# Substitutions in a minibinder against a Gemmata immunoglobulin-like domain

The starting design was a 92-residue minibinder set against a bacterial spore germination immunoglobulin-like domain-containing protein from Gemmata. All structures and binding outcomes here came from prediction, and none was measured experimentally.

Target sequence: MPTPWITISQPTNGATVARSFTVSGKCEATVTSSQISVVLKDSGGATVATGALVTAVSGDWYSNISATQAYTGASVVATVSGTASDSVGSLTVS

Starting design: DSNGALYPMQFTATLGGIQYSFAHFARRSSAYFSEDEMADAALDFMRNNMPELDGAEFEVLSAEDDAATVRVTDEDGEEREVTVTVRRRRLN

Structure prediction before any mutation:
């Protein structure tokens, strides 16, 4: 079993995004969509939205986040089954 | 229930420094859009995902397989251009 890994390609650190936006990135090729969790966190680290995953196929994944309000200093965290993660921060959700 | 393949598609546009995006599956016989299909998809994306454009008029200026450029005329007559792109991958 290959060691799982995940990275976020979009959004990039410091980006300004709409309240509905897609998080996308790369992962180890055998990772399935059920293994991926994507969350939006406010500046205090609280989870304020959970992404709906569209796909994870051959190392590409996409997840849609809908926020109900604006945020500054937000972050997005993507995790594979609690073992590997990546995050992007300093996001403005407009 | 249809014979097409599922294609994950990510639509993206930037306006006023804000990134708008949405991803979904599309069941299709081909990953490639005709110009008319891309124009329609771009307008649907803008109407569903860019609420600050409510009330604006849209005119598709160009469309290709993976991108469309749309002129947006707001209620005050100000014109802007929005380019909607799509990224997709074939499921194997």

The binder's second strand lay along the target, its backbone hydrogen-bonded to target T16, A18, T22 and N64. Binder P8, Q10 and R87 rested against target Y62, while R89 and L91 reached the region around target V57. Each design below was built on, and compared with, the best so far, called the incumbent. Residues belong to the binder unless assigned to the target.

## P8Y

P8, in the first strand, lay against target T55 and Y62. With tyrosine there, the design was a poorer predicted binder. Y8 touched only target Y62, suggesting that the large ring could not settle against both residues.

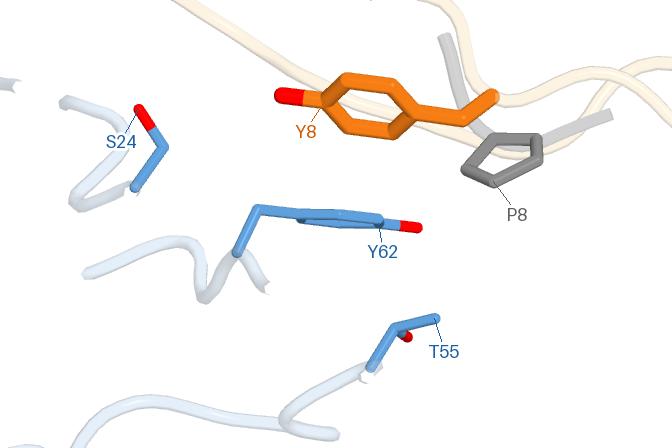
P8Y beside target T55 and Y62, with the old side chain gray, the new one orange and target residues blue. These views use one predicted model apiece and draw its polar contacts as dashes; the discussion ignores those that don't recur across predictions.

## F22G

F22 touched target N64 and hydrogen-bonded through its backbone to target T22. The predicted effect of glycine was strongly negative, and no reliable binding pose emerged. Glycine removes the packing surface and probably loosened the strand as well.

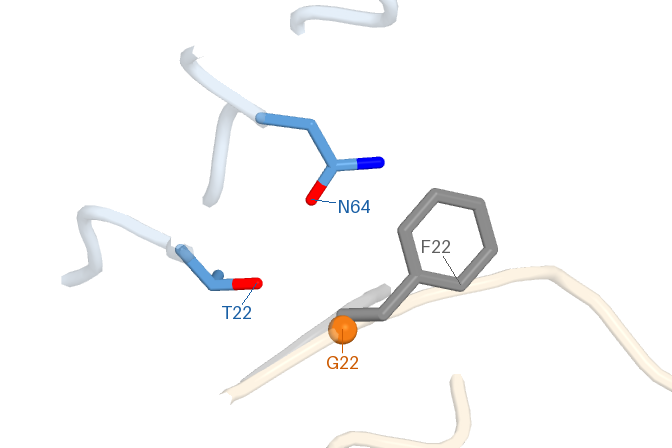
F22G with target T22 and N64.

## Q19H and S21Y

Q19 paired its backbone with target T16 and A18 and touched target V17. S21 sat against target T22, hydrogen-bonding to its backbone. The double substitution came out far behind in the prediction, with the binder's placement uncertain. Tyrosine may have been too bulky for the serine's site, although histidine could also have contributed.

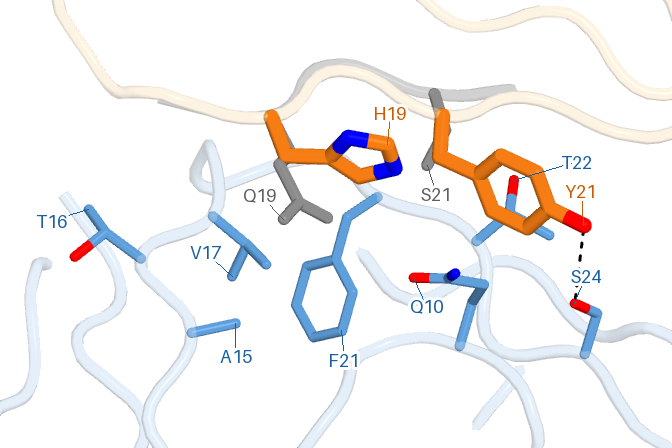
Q19H and S21Y near target T16, V17, F21 and T22.

## R89W

R89, in the fifth strand, formed a salt bridge with target D60 and hydrogen bonds to target S58 and the backbone of target V57. Tryptophan left predicted binding essentially unchanged, and the incumbent stayed. W89 lay against target S24, D60 and Y62. Elsewhere, A23 reached target T22 and the F25 backbone bonded to target Y62, while P8 left target T55. The new contacts may have offset the lost polar ones.

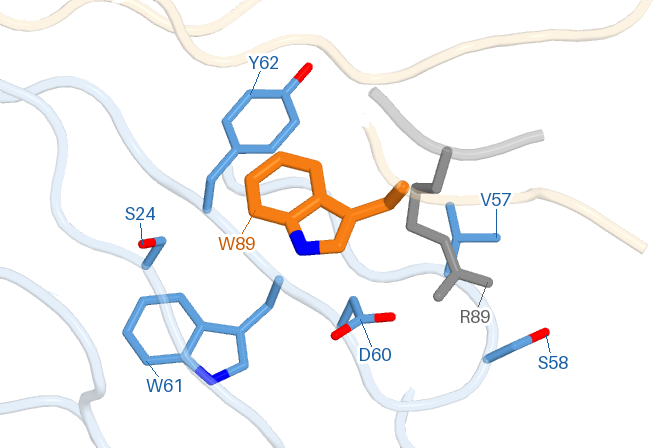
R89W among target S24, V57, S58, D60 and Y62.

## S21D and F25M

This design replaced S21, the hydrogen-bond partner of target T22, and F25, which touched target V54 and T55. It was a much poorer predicted binder, without a dependable pose. Aspartate cannot ordinarily donate a side-chain hydrogen bond and is costly to bury, a plausible cause that could not be separated from the methionine's effect.

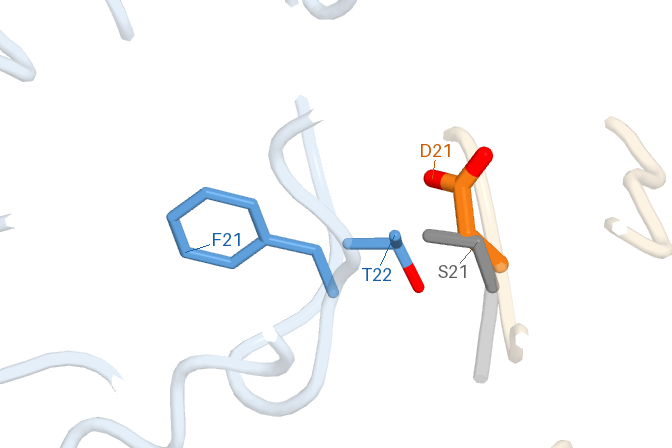
S21D beside target F21 and T22.

## P8I and A23V

P8 contacted target T55 and Y62. A23 touched target V54 and Y62, with backbone hydrogen bonds to target T22 and N64. The pair came out ahead in the prediction and became the incumbent. I8 kept the proline's contacts, and V23 kept the backbone bonds while nestling against target T22 and Y62. R89 lost its packing against target D60. Both new residues are β-branched and hydrophobic, which probably suited these strands, but neither was tested alone.

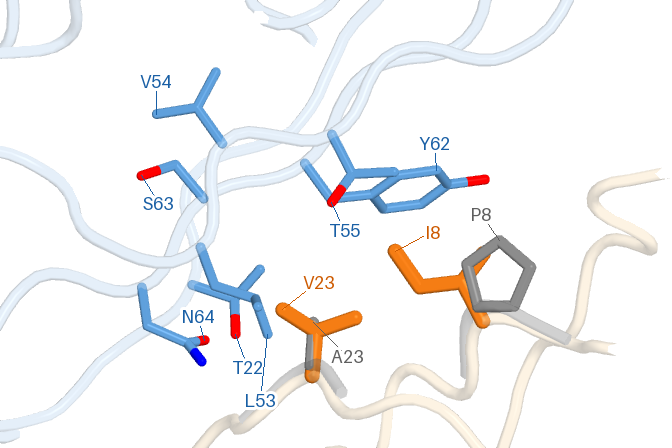
P8I and A23V with target T22, T55, Y62 and N64.

## S21Q

Here S21, bonded to the backbone of target T22, was replaced on its own. Glutamine had a large negative predicted effect and gave no trustworthy pose. Although it can donate hydrogen bonds, it was probably too long to take the serine's place.

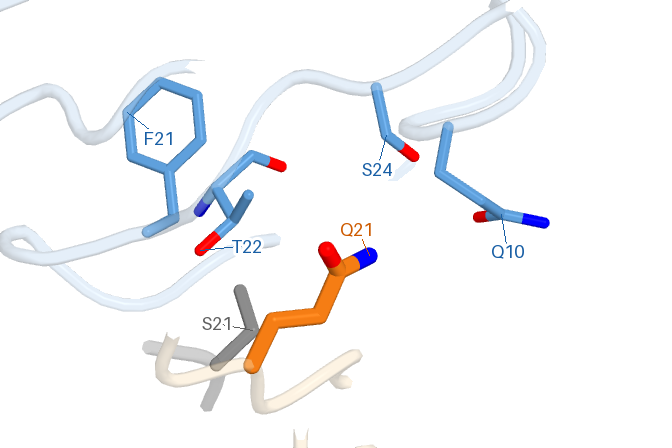
S21Q near target Q10, F21 and T22.

## V23L

V23 lay against target T22 and Y62 and made backbone bonds to target T22 and N64. Leucine put the design far behind in the prediction. L23 additionally touched target S63 and N64, but the backbone bond to target T22 disappeared. The longer side chain may have wedged the strands apart.

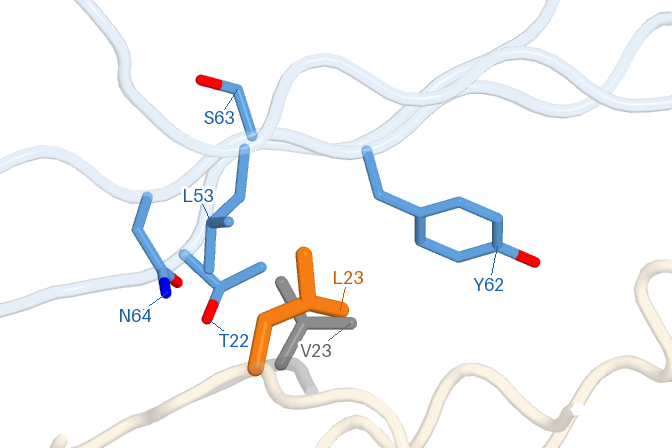
V23L among target T22, Y62, S63 and N64.

## Q19Y and F22L

Q19 paired with target T16 and A18 beside target V17, while F22 bonded to target T22 and touched target N64. The result was a much poorer predicted binder. Y19 added contacts with target Q10 and F21, but L22 no longer reached target N64. I18 also left target S94, and S21 lost its hydrogen bond to target T22. Either substitution could have shifted the strand.

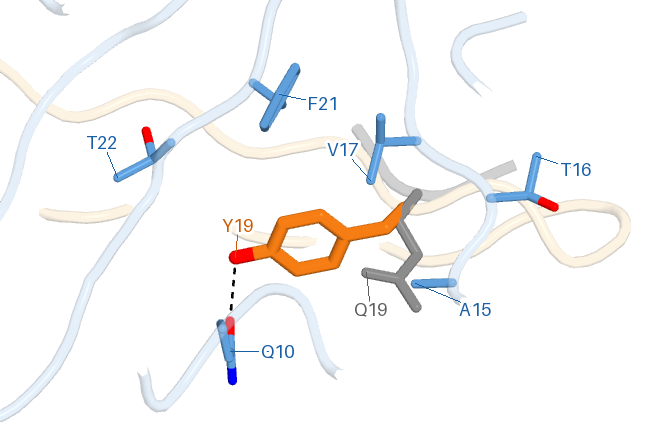
Q19Y near target Q10, T16, V17 and F21.

## S21A and V23M

S21 and V23 both touched and hydrogen-bonded to target T22, and V23 also met target Y62 and N64. Together, the substitutions had a sharply negative predicted effect, leaving the pose unresolved. Alanine lacks the hydroxyl and methionine may crowd the site as leucine seemed to, so either might have sufficed.

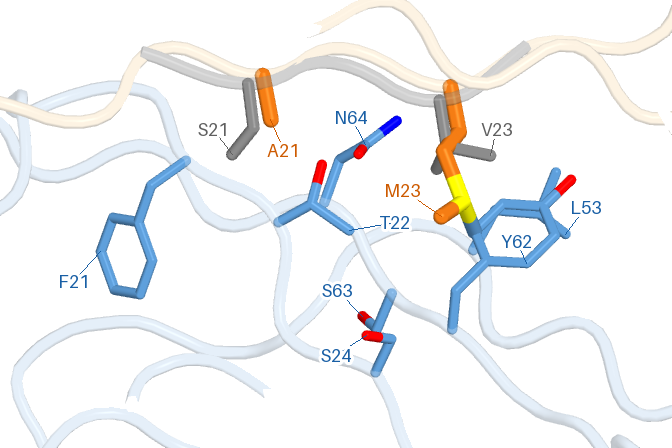
S21A and V23M with target F21, T22, Y62 and N64.

## S21P and A42V

This design changed S21, beside target T22, and A42, a helix residue with no consistent target contact. It fell far behind in the prediction and could not be placed with confidence. Proline removes the hydroxyl and can distort a strand, though an effect of valine on the fold was not excluded.

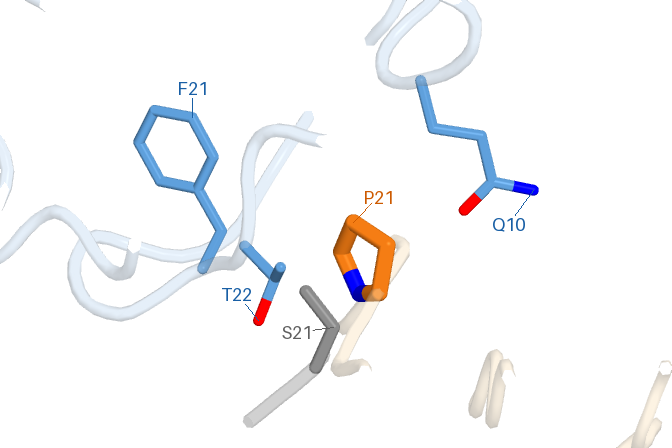
S21P beside target Q10, F21 and T22.

## S21N and R80Q

The substitution of S21, at target T22, was combined with one at R80, a fifth-strand residue without lasting target contact. The design was a far poorer predicted binder. N21 preserved the serine's contacts, Q80 remained unengaged, and F25 gained target Y62. However, F22 lost its backbone bond to target T22, I8 left target T55 and Q19 left target V17. Accommodating the larger amide may have displaced its neighbours, although R80Q was not tested separately.

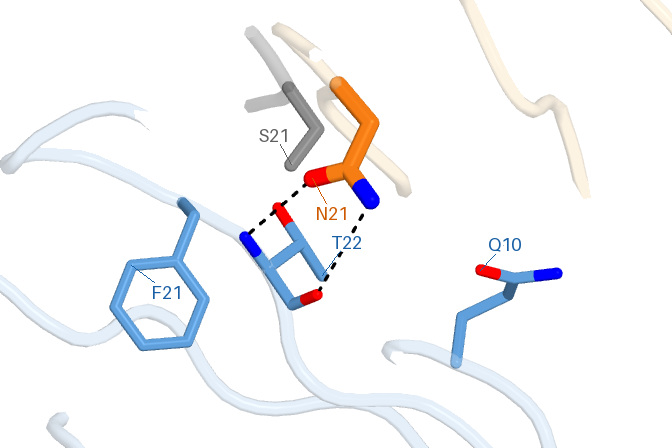
S21N with target Q10, F21 and T22.

## Q10L and D65S

Q10, in the first strand, rested on target T22 and Y62, whereas the loop residue D65 had no regular target contact. The predicted effect was positive, and both substitutions entered the incumbent. L10 touched target T22, and S65 made no persistent contact. Leucine may have suited the threonine's methyl group better than glutamine did, but the contacts did not establish which substitution helped.

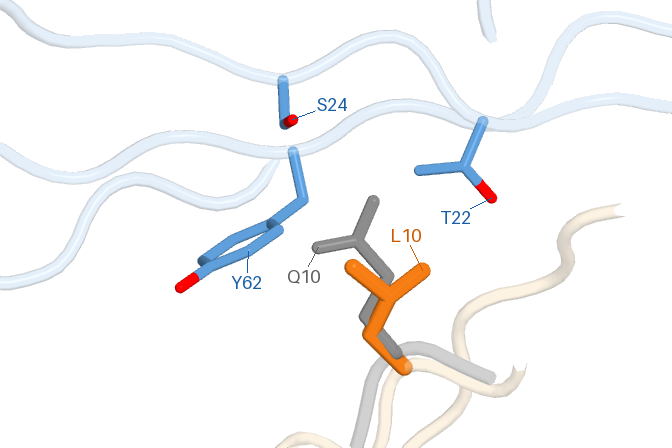
Q10L near target T22, S24 and Y62.

## I18V

I18 lay against target V17, A18 and S94. With valine, the design came out level in the prediction and was not carried forward. V18 kept the same partners, so isoleucine's extra carbon apparently mattered little.

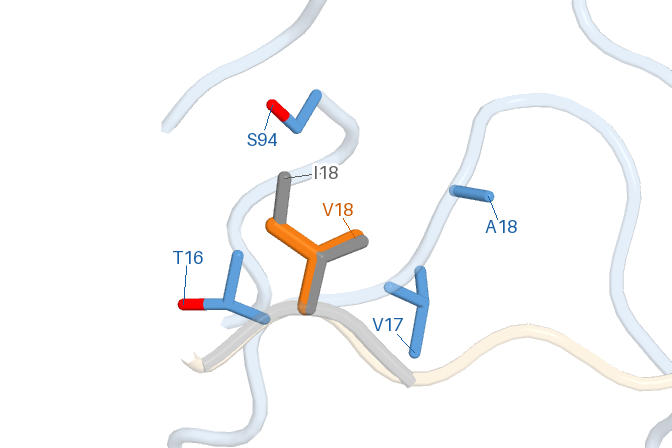
I18V with target V17, A18 and S94.

## F22M

F22 contacted target N64 and made a backbone bond to target T22. Methionine gave a poorer predicted binder. M22 retained both interactions, but S21 no longer packed against target T22. A flexible chain may have supported the strand less well than the ring, though better than glycine.

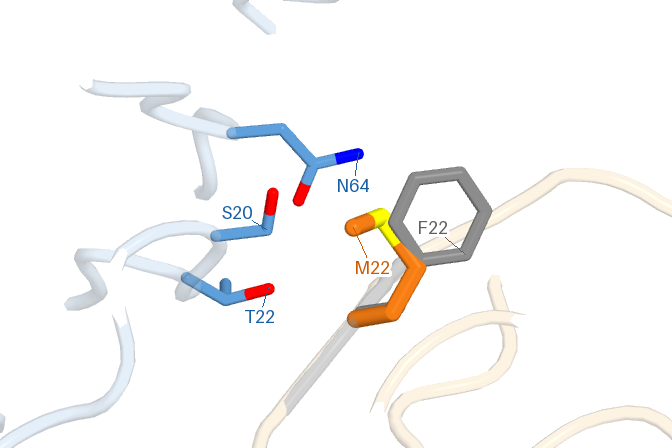
F22M beside target S20, T22 and N64.

## N49S

N49, in the helix, only grazed target S20. The predicted effect of serine was neutral, so the incumbent remained. S49 made no sustained contact, suggesting that the original one had contributed little.

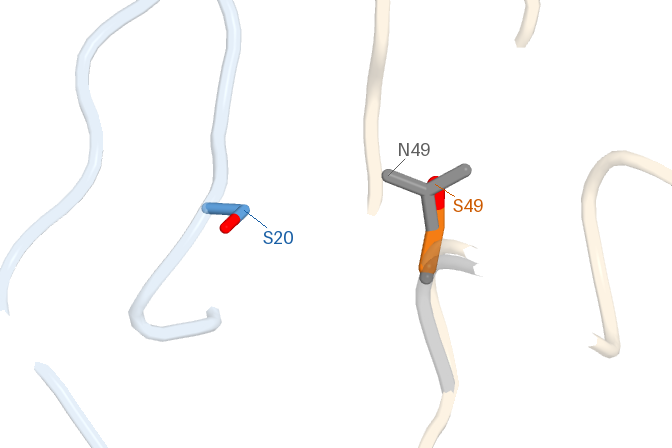
N49S near target S20.

## F25K

In the incumbent, F25 lay against target L53 and T55. Lysine produced a better predicted binder and was kept. K25 touched only target T55, which L91 now also reached. No salt bridge appeared to explain the gain. Lysine may have suited a partly exposed position, packing through its carbon chain while its charge stayed solvated.

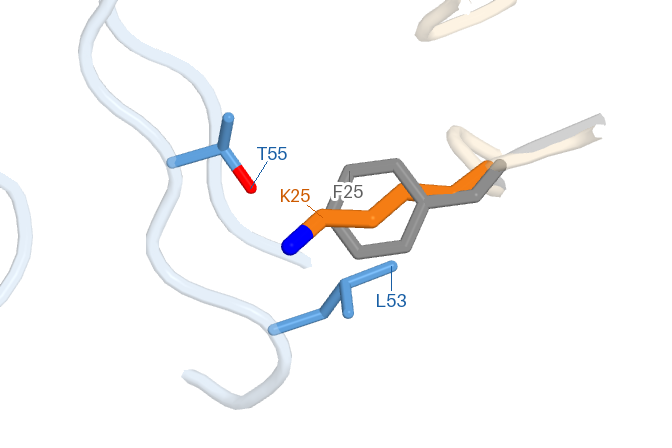
F25K with target L53 and T55.

## Final design

The best design carried P8I, Q10L, A23V, F25K and D65S and was a far better predicted binder than the start. Its interface was modelled with confidence, and in that model L10 touched both target T22 and Y62.

Final sequence: DSNGALYIMLFTATLGGIQYSFVHKARRSSAYFSEDEMADAALDFMRNNMPELDGAEFEVLSAESDAATVRVTDEDGEEREVTVTVRRRRLN

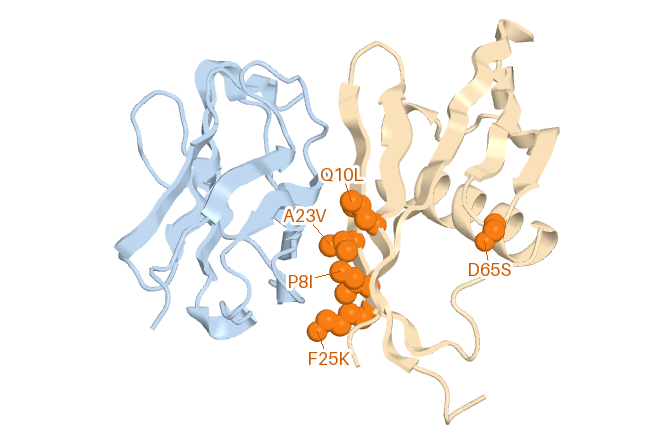
The final complex, with the target pale blue, the binder pale orange and side chains differing from the start shown as orange spheres.

## What the target favored

The predictions favored an undisturbed second strand, with the backbones of Q19, F22 and V23 bonded to target T16, A18, T22 and N64. Position 21 appeared to need serine's small hydrogen-bond donor: every design replacing it fell far behind, although only glutamine was tested alone. Phenylalanine was preferred at 22, and position 23 accepted alanine or valine, whereas longer side chains fared badly.

Around target T22, T55 and Y62, the favored designs had aliphatic residues at 8, 10 and 23, each introduced as part of a pair. Lysine was preferred to phenylalanine at 25, while positions 18, 49 and 89 tolerated the alternatives tried. The predictions argued against tyrosine at 8, glycine at 22, and any added bulk that won side-chain contacts at the expense of the strand's hydrogen bonds.